Client: The target is a zinc ribbon domain-containing protein from the Asgard group, possibly just one domain of it: MDCPVCGRPIIENGEYCKYHDEANSNLYSSYEEWKKALPISWIEYLIEVEERKETGKWVKELIEYFRTIKSL

The starting binder is this nanobody: QVQLQESGGGLVQAGGSLRLSCAASGTTSKISSGGWYRQAPGKERELVAGISLLGTTEYADSVKSRFTISRDNAKNTVYLQMNSLKPEDTAVYYCAARRIGDLPLLYWGQGTQVTVSS

Predicted complex (target, then binder):
Amino acid sequence: MDCPVCGRPIIENGEYCKYHDEANSNLYSSYEEWKKALPISWIEYLIEVEERKETGKWVKELIEYFRTIKSL
Amino acid sequence: QVQLQESGGGLVQAGGSLRLSCAASGTTSKISSGGWYRQAPGKERELVAGISLLGTTEYADSVKSRFTISRDNAKNTVYLQMNSLKPEDTAVYYCAARRIGDLPLLYWGQGTQVTVSS
Repeated sequence: MDCPVCGRPIIENGEYCKYHDEANSNLYSSYEEWKKALPISWIEYLIEVEERKETGKWVKELIEYFRTIKSL
Repeated sequence: QVQLQESGGGLVQAGGSLRLSCAASGTTSKISSGGWYRQAPGKERELVAGISLLGTTEYADSVKSRFTISRDNAKNTVYLQMNSLKPEDTAVYYCAARRIGDLPLLYWGQGTQVTVSS
């Protein structure tokens, strides 16, 4: 099975390759931390993460993928 | 850099009202999320109310229905309307905000004293 974001092999029992799987895990755990300090919706969070220049390429690719599947 | 300036604190009798303002200034001072924390003597700082860029709000249980958070994006300002004040609301109130593009960095004001006398 190929990663839906990039076409690399998917990790065992996963949805993504190892790079996008790690990016996905980091994206969700960072969201939980951001919510603790001040309110922010998932959509607002993704927009703000994508705007950061420090955000890695794999995270940006994953966010773009989420837009293509219309879950956002 | 964002600088936050609180105003509107002071001394008020129980049952009274105050309105706190937090104005953000500096280069590219657009706030994403903003809010208010408070710290009473001997207690940890706690979130009182917060508001996201698109208007999602959150309130501490102890202030629900009495406090209202709002924002004016044109003025880059967050407000806290505090009604039906109780002596237990006595604390230093701190503005907190995130700037678009600087996440996860959280900016803090210097604090404003609110004292509610019985």

Where does it sit?

Consultant: On a site formed by the target's helices and loops, around W34, A37 to S41, E44, E48 and R52. Every structure and binding effect discussed here is computed, not measured. Numbering runs sequentially along each chain, without an antibody scheme.

Client: Each variant builds on the best so far, the working design. What does L53->Y do in CDR2?

Consultant: It scores level with the start, so leucine stays. Either residue hydrogen-bonds to target E44 through its backbone, which may be why the side chain matters little.

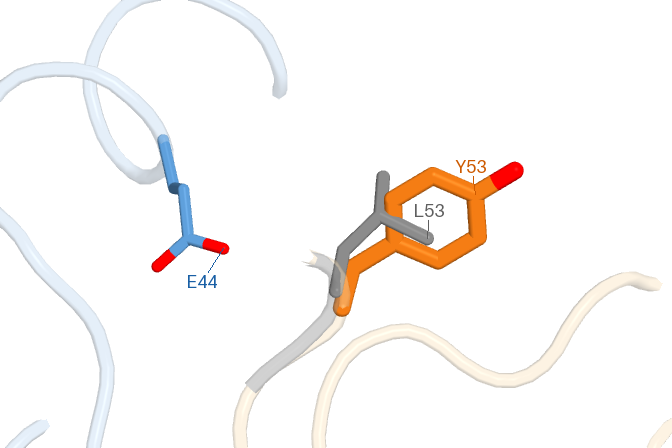
L53->Y beside target E44, with the old side chain gray, the new one orange and target residues blue. Only one of the repeated predictions is pictured each time, with dashes for its possible hydrogen bonds; the text follows the consensus of the predictions, so the two can differ.

Client: What about T57->I/D102->L, in CDR2 and CDR3?

Consultant: The pair is predicted to boost binding and enters the working design. Position 57 has no lasting target contact before or after. Neither does D102, whereas L102 grazes target R52 and E54. Binder L103 stops resting on target W34. Removing a negative charge near E54 may help, but neither mutation is isolated.

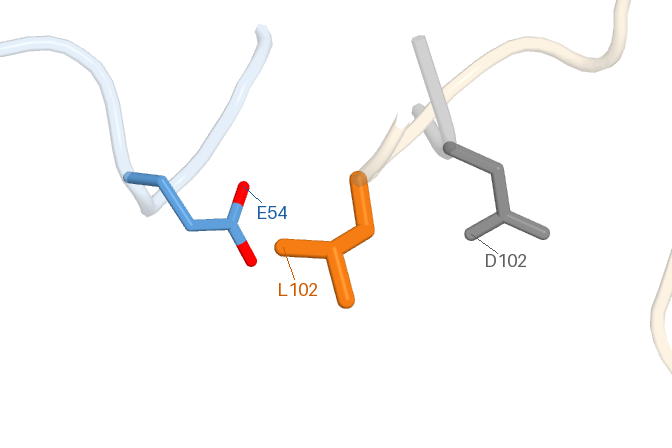
D102->L beside target E54.

Client: And G34->S in CDR1?

Consultant: Predicted binding is essentially unchanged, and glycine stays. Both residues just brush target L38, so a small side chain seems to fit without adding anything.

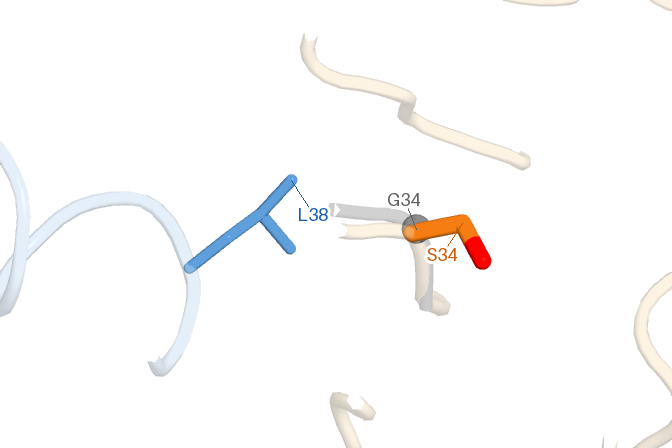
G34->S beside target L38.

Client: What happens next door, with G35->D?

Consultant: That variant scores far below the working design. Binder G35 lies at the edge of target L38, and with aspartate the nanobody has no reliable placement. There is probably little room for a side chain here, and a charge would suit that hydrophobic neighbour poorly.

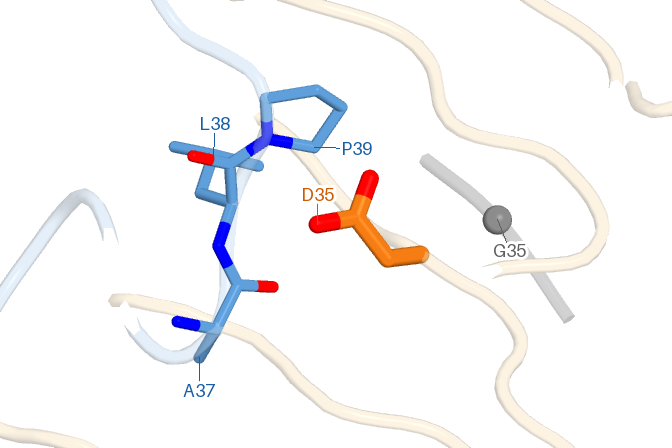
G35->D with target A37, L38 and P39.

Client: How does L103->A fare in CDR3?

Consultant: It scores above the working design and is kept. In this background L103 has no persistent contact, while alanine rests against target W34 and makes a backbone hydrogen bond to target R52. The smaller side chain may let this version of the loop settle closer.

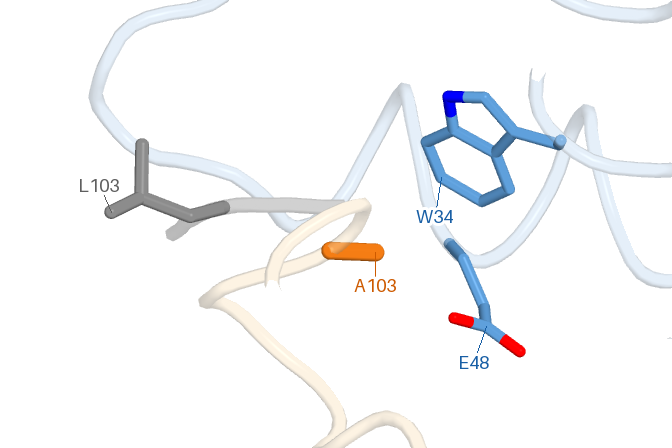
L103->A with target W34 and E48, the old binder overlaid on the new pose.

Client: What about S32->N/R98->Q/G101->L, across CDR1 and CDR3?

Consultant: Together they are predicted to diminish binding, so they are dropped. N32 keeps serine's hydrogen bond to target E48. Binder R98 hydrogen-bonds to the target backbone at W34, L38 and P39 and lies against W34 and L38; glutamine retains only the W34 interactions. Position 101 stays peripheral. Binder I100 gains packing on target W34 and E48, but A103 loses its hold on W34 and R52. Losing arginine's reach and hydrogen-bond donors is a plausible cause, though the mutations cannot be separated.

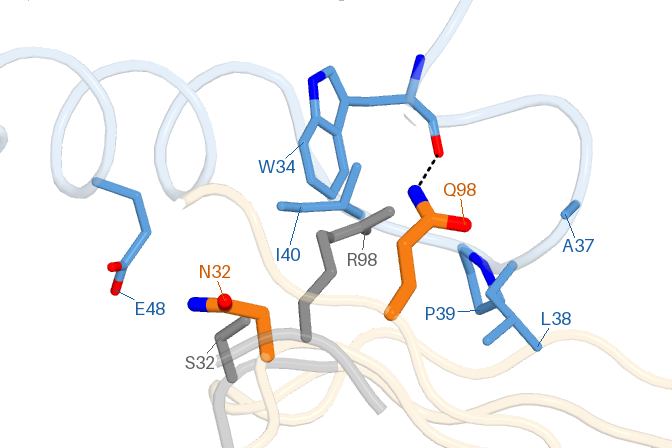
S32->N/R98->Q with target W34, L38, P39 and E48.

Client: And G101->R alone?

Consultant: It scores about the same, so glycine remains. Fleeting contact with target R52 and E54 gives way to equally faint contact with E51 and K53, with no steady salt bridge.

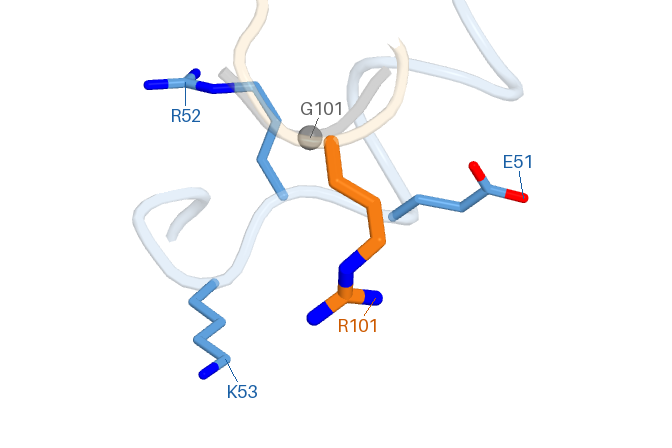
G101->R with target E51, R52 and K53.

Client: What does K30->I/S32->L/R99->F do in CDR1 and CDR3?

Consultant: This set is predicted to boost binding and is carried forward. Position 32 trades its hydrogen bond to target E48 for packing against I40 and E48. Position 30 has no steady contact either way, and F99 skims E48 where arginine held nothing. Binder G101 gains a backbone hydrogen bond to E48, and A103 now leans on that residue too. Meanwhile binder R98 lets go of target L38, and binder L106 of target A37. Leucine plausibly suits I40 and the carbon stem of E48, but the credit belongs to the set.

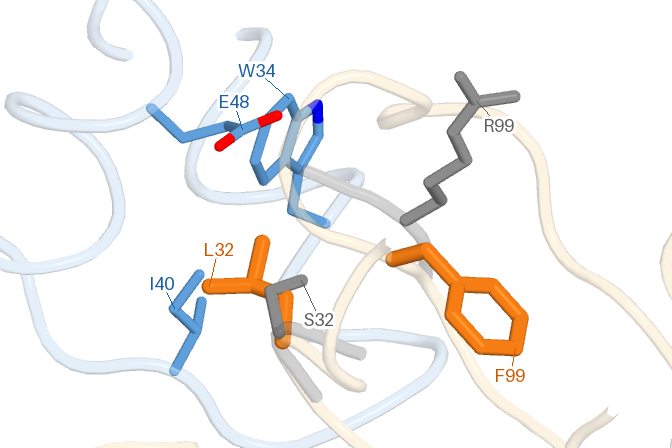
S32->L/R99->F with target W34, I40 and E48.

Client: How about G35->W/L54->F, in CDR1 and CDR2?

Consultant: The pair is predicted to diminish binding sharply. The working design has G35 near target L38 and L54 against target E44, but the variant has no dependable pose. Crowding at 35 would fit the aspartate result, although phenylalanine may contribute.

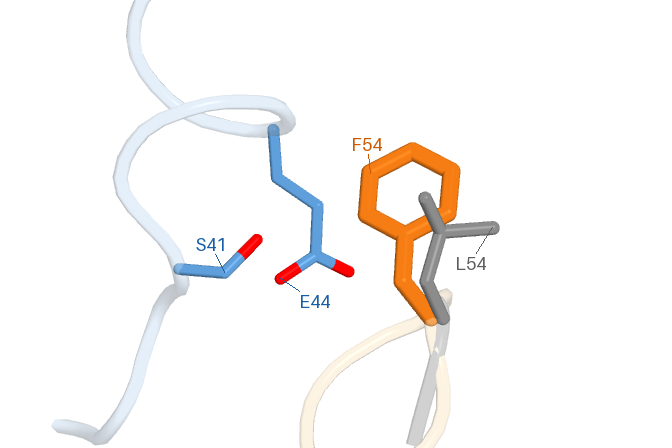
L54->F with target S41 and E44, the variant overlaid on the earlier pose.

Client: And S52->F in CDR2?

Consultant: It scores far below the working design. Serine hydrogen-bonds to target E44, and with phenylalanine no convincing complex emerges. The ring cannot donate that bond and is probably too bulky for the space.

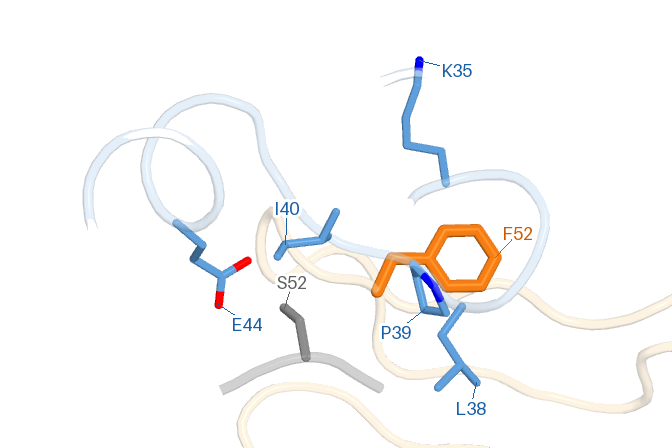
S52->F with target L38, P39, I40 and E44, the variant overlaid on the earlier pose.

Client: What about G50->L in the same loop?

Consultant: Leucine there is predicted to diminish binding greatly. Glycine lightly touches target P39, and the variant cannot be placed with confidence. The likely explanation is that P39 needs the room glycine leaves.

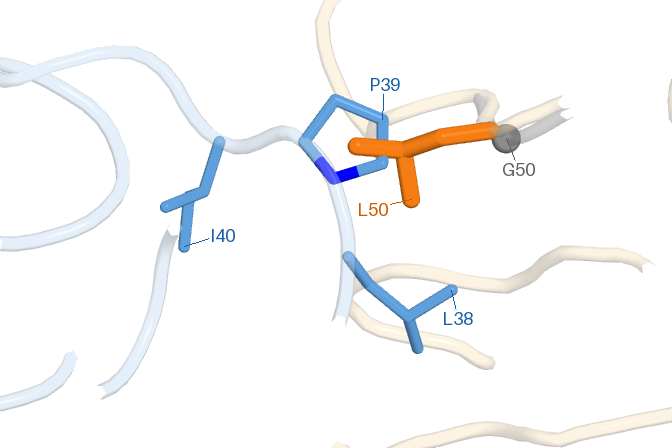
G50->L with target L38, P39 and I40, the variant overlaid on the earlier pose.

Client: How does S52->A/L54->F compare?

Consultant: It scores below the working design and is set aside. Alanine loses the hydrogen bond to target E44 and only skirts P39, I40 and E44. F54 keeps leucine's backbone bond and packing with E44. CDR3 also shifts: A103 and P104 lose their packing, L105 meets target W34, and the F99 and L102 backbones bond to target R52. The missing hydroxyl is a reasonable suspect, since both replacements for S52 lack it, but this pair does not isolate it.

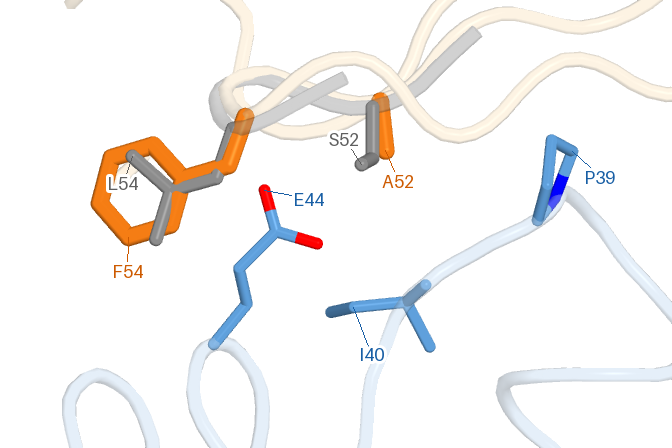
S52->A/L54->F with target P39, I40 and E44.

Client: And L102->I/L106->F in CDR3?

Consultant: These are predicted to diminish binding, so both leucines stay. Position 102 goes from brushing target E48 to a backbone hydrogen bond with R52, and F106 covers target A37 as well as L38. Binder L105 picks up target W34, while A103 loses W34 and E48, and P104 loses W34. With gains and losses mixed, the contacts do not clearly explain the result.

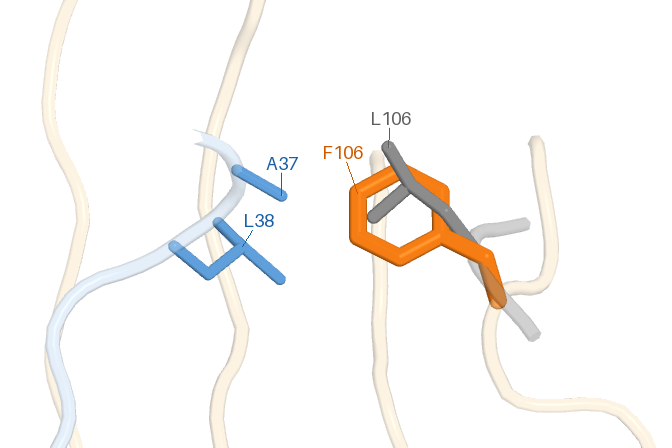
L106->F with target A37 and L38.

Client: What comes of L32->Y/G35->E/A103->P, in CDR1 and CDR3?

Consultant: The variant scores far below the working design. Beforehand, binder L32 sits against target I40 and E48, G35 near target L38, and A103 against target W34 and E48; afterwards there is no trustworthy pose to inspect. Filling position 35 may again be the trouble, but tyrosine's bulk or proline's rigidity could also matter.

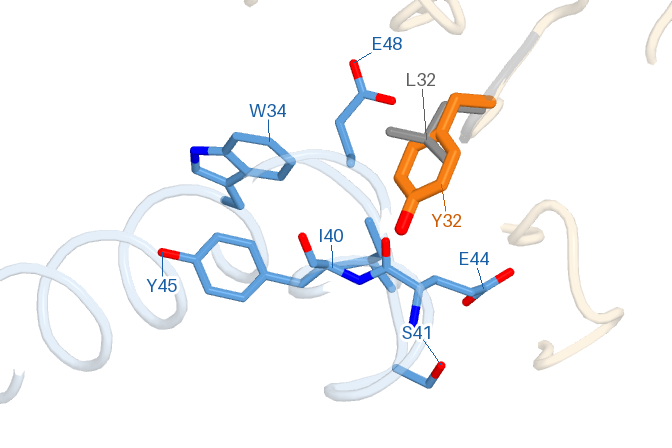
L32->Y with target W34, I40, E44 and E48, the variant overlaid on the earlier pose.

Client: What about L54->V in CDR2?

Consultant: It makes no appreciable difference to predicted binding, and leucine is retained. Valine preserves both the backbone hydrogen bond and the packing with target E44, so a smaller hydrophobic residue appears sufficient.

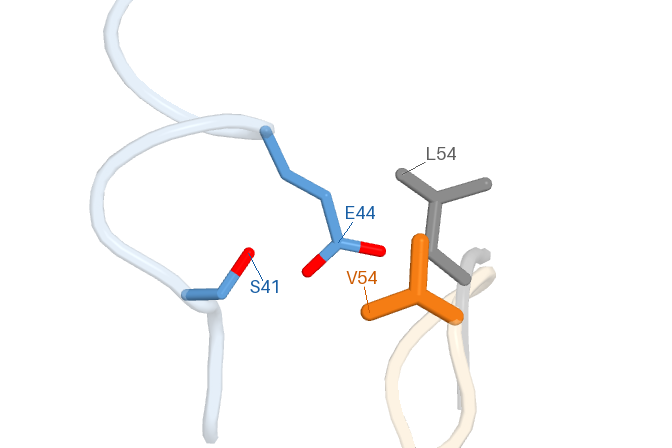
L54->V with target S41 and E44.

Client: And L32->G/G34->S in CDR1?

Consultant: That combination is predicted to diminish binding severely. Glycine gives up leucine's packing on target I40 and E48, barely reaching the latter, while position 34 still grazes target L38. Binder I100 gains contact with E48, but G101 loses its bond there and A103 its packing. Since G34->S alone is neutral in an earlier background, losing leucine is the likelier cause.

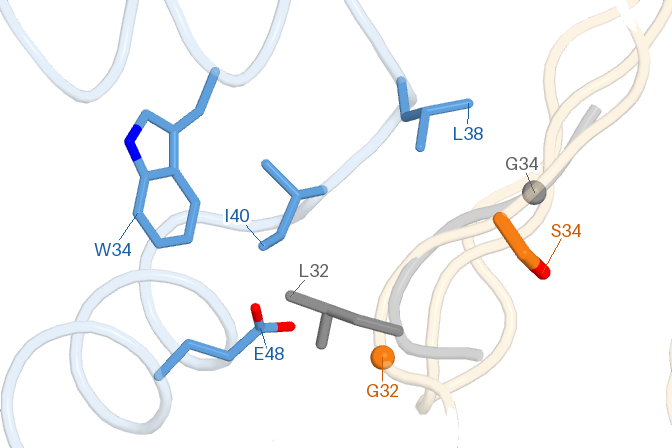
L32->G/G34->S with target W34, L38, I40 and E48.

Client: What does A103->L do in CDR3?

Consultant: It scores above the working design and replaces it. Alanine lies against target W34 and E48, whereas leucine rests on E54. Binder L105 takes over from P104 on target W34, and the F99 and L102 backbones hydrogen-bond to target R52. This reverses an earlier favourable mutation, suggesting that K30->I/S32->L/R99->F changes what the loop prefers. Similar shifts also appear in lower-scoring variants, so they cannot be the whole explanation.

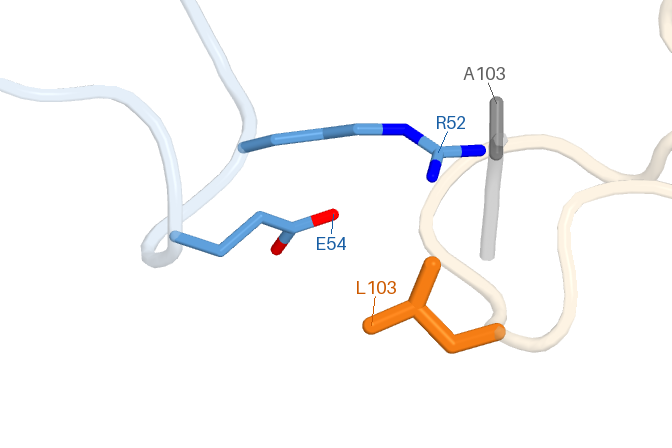
A103->L with target R52 and E54, the old binder overlaid on the new pose.

Client: Which design is best overall?

Consultant: That one, which scores far above the start and has a confidently predicted interface. It carries K30->I/S32->L/T57->I/R99->F/D102->L: QVQLQESGGGLVQAGGSLRLSCAASGTTSIILSGGWYRQAPGKERELVAGISLLGTIEYADSVKSRFTISRDNAKNTVYLQMNSLKPEDTAVYYCAARFIGLLPLLYWGQGTQVTVSS

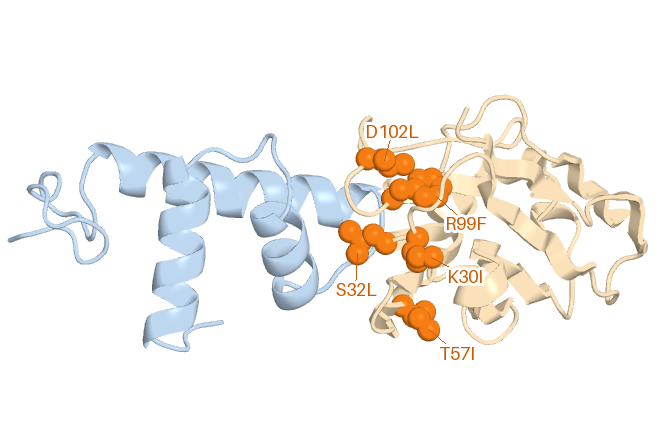
The final complex, with the target pale blue, the binder pale orange and side chains that differ from the start as orange spheres.

Client: So what does this target want from a binder?

Consultant: The predictions favour hydrophobic cover combined with well-placed hydrogen bonds. Binder L32 lies on target I40 and E48, L105 on target W34, and L106 on target A37 and L38. The long side chains of binder R98 and E58 rest on target W34 and P39 respectively.

Among the polar contacts, binder S33 and framework Y37 bond to the target backbone at P39 and A37, though neither is varied. Target E44 is held by the small hydroxyl side chain of binder S52 and the backbone at 53 and 54, where tyrosine and valine respectively are tolerated. The CDR3 backbone at 99, 101 and 102 engages target E48 and R52. Whether alanine or leucine suits binder position 103 depends on the surrounding sequence.

The predictions also favour keeping glycine at binder positions 35 and 50, and, less conclusively, arginine at 98. They argue against bulk at 52, stripping the side chain from 32, and putting large or charged residues where the binder's glycines approach target L38 and P39.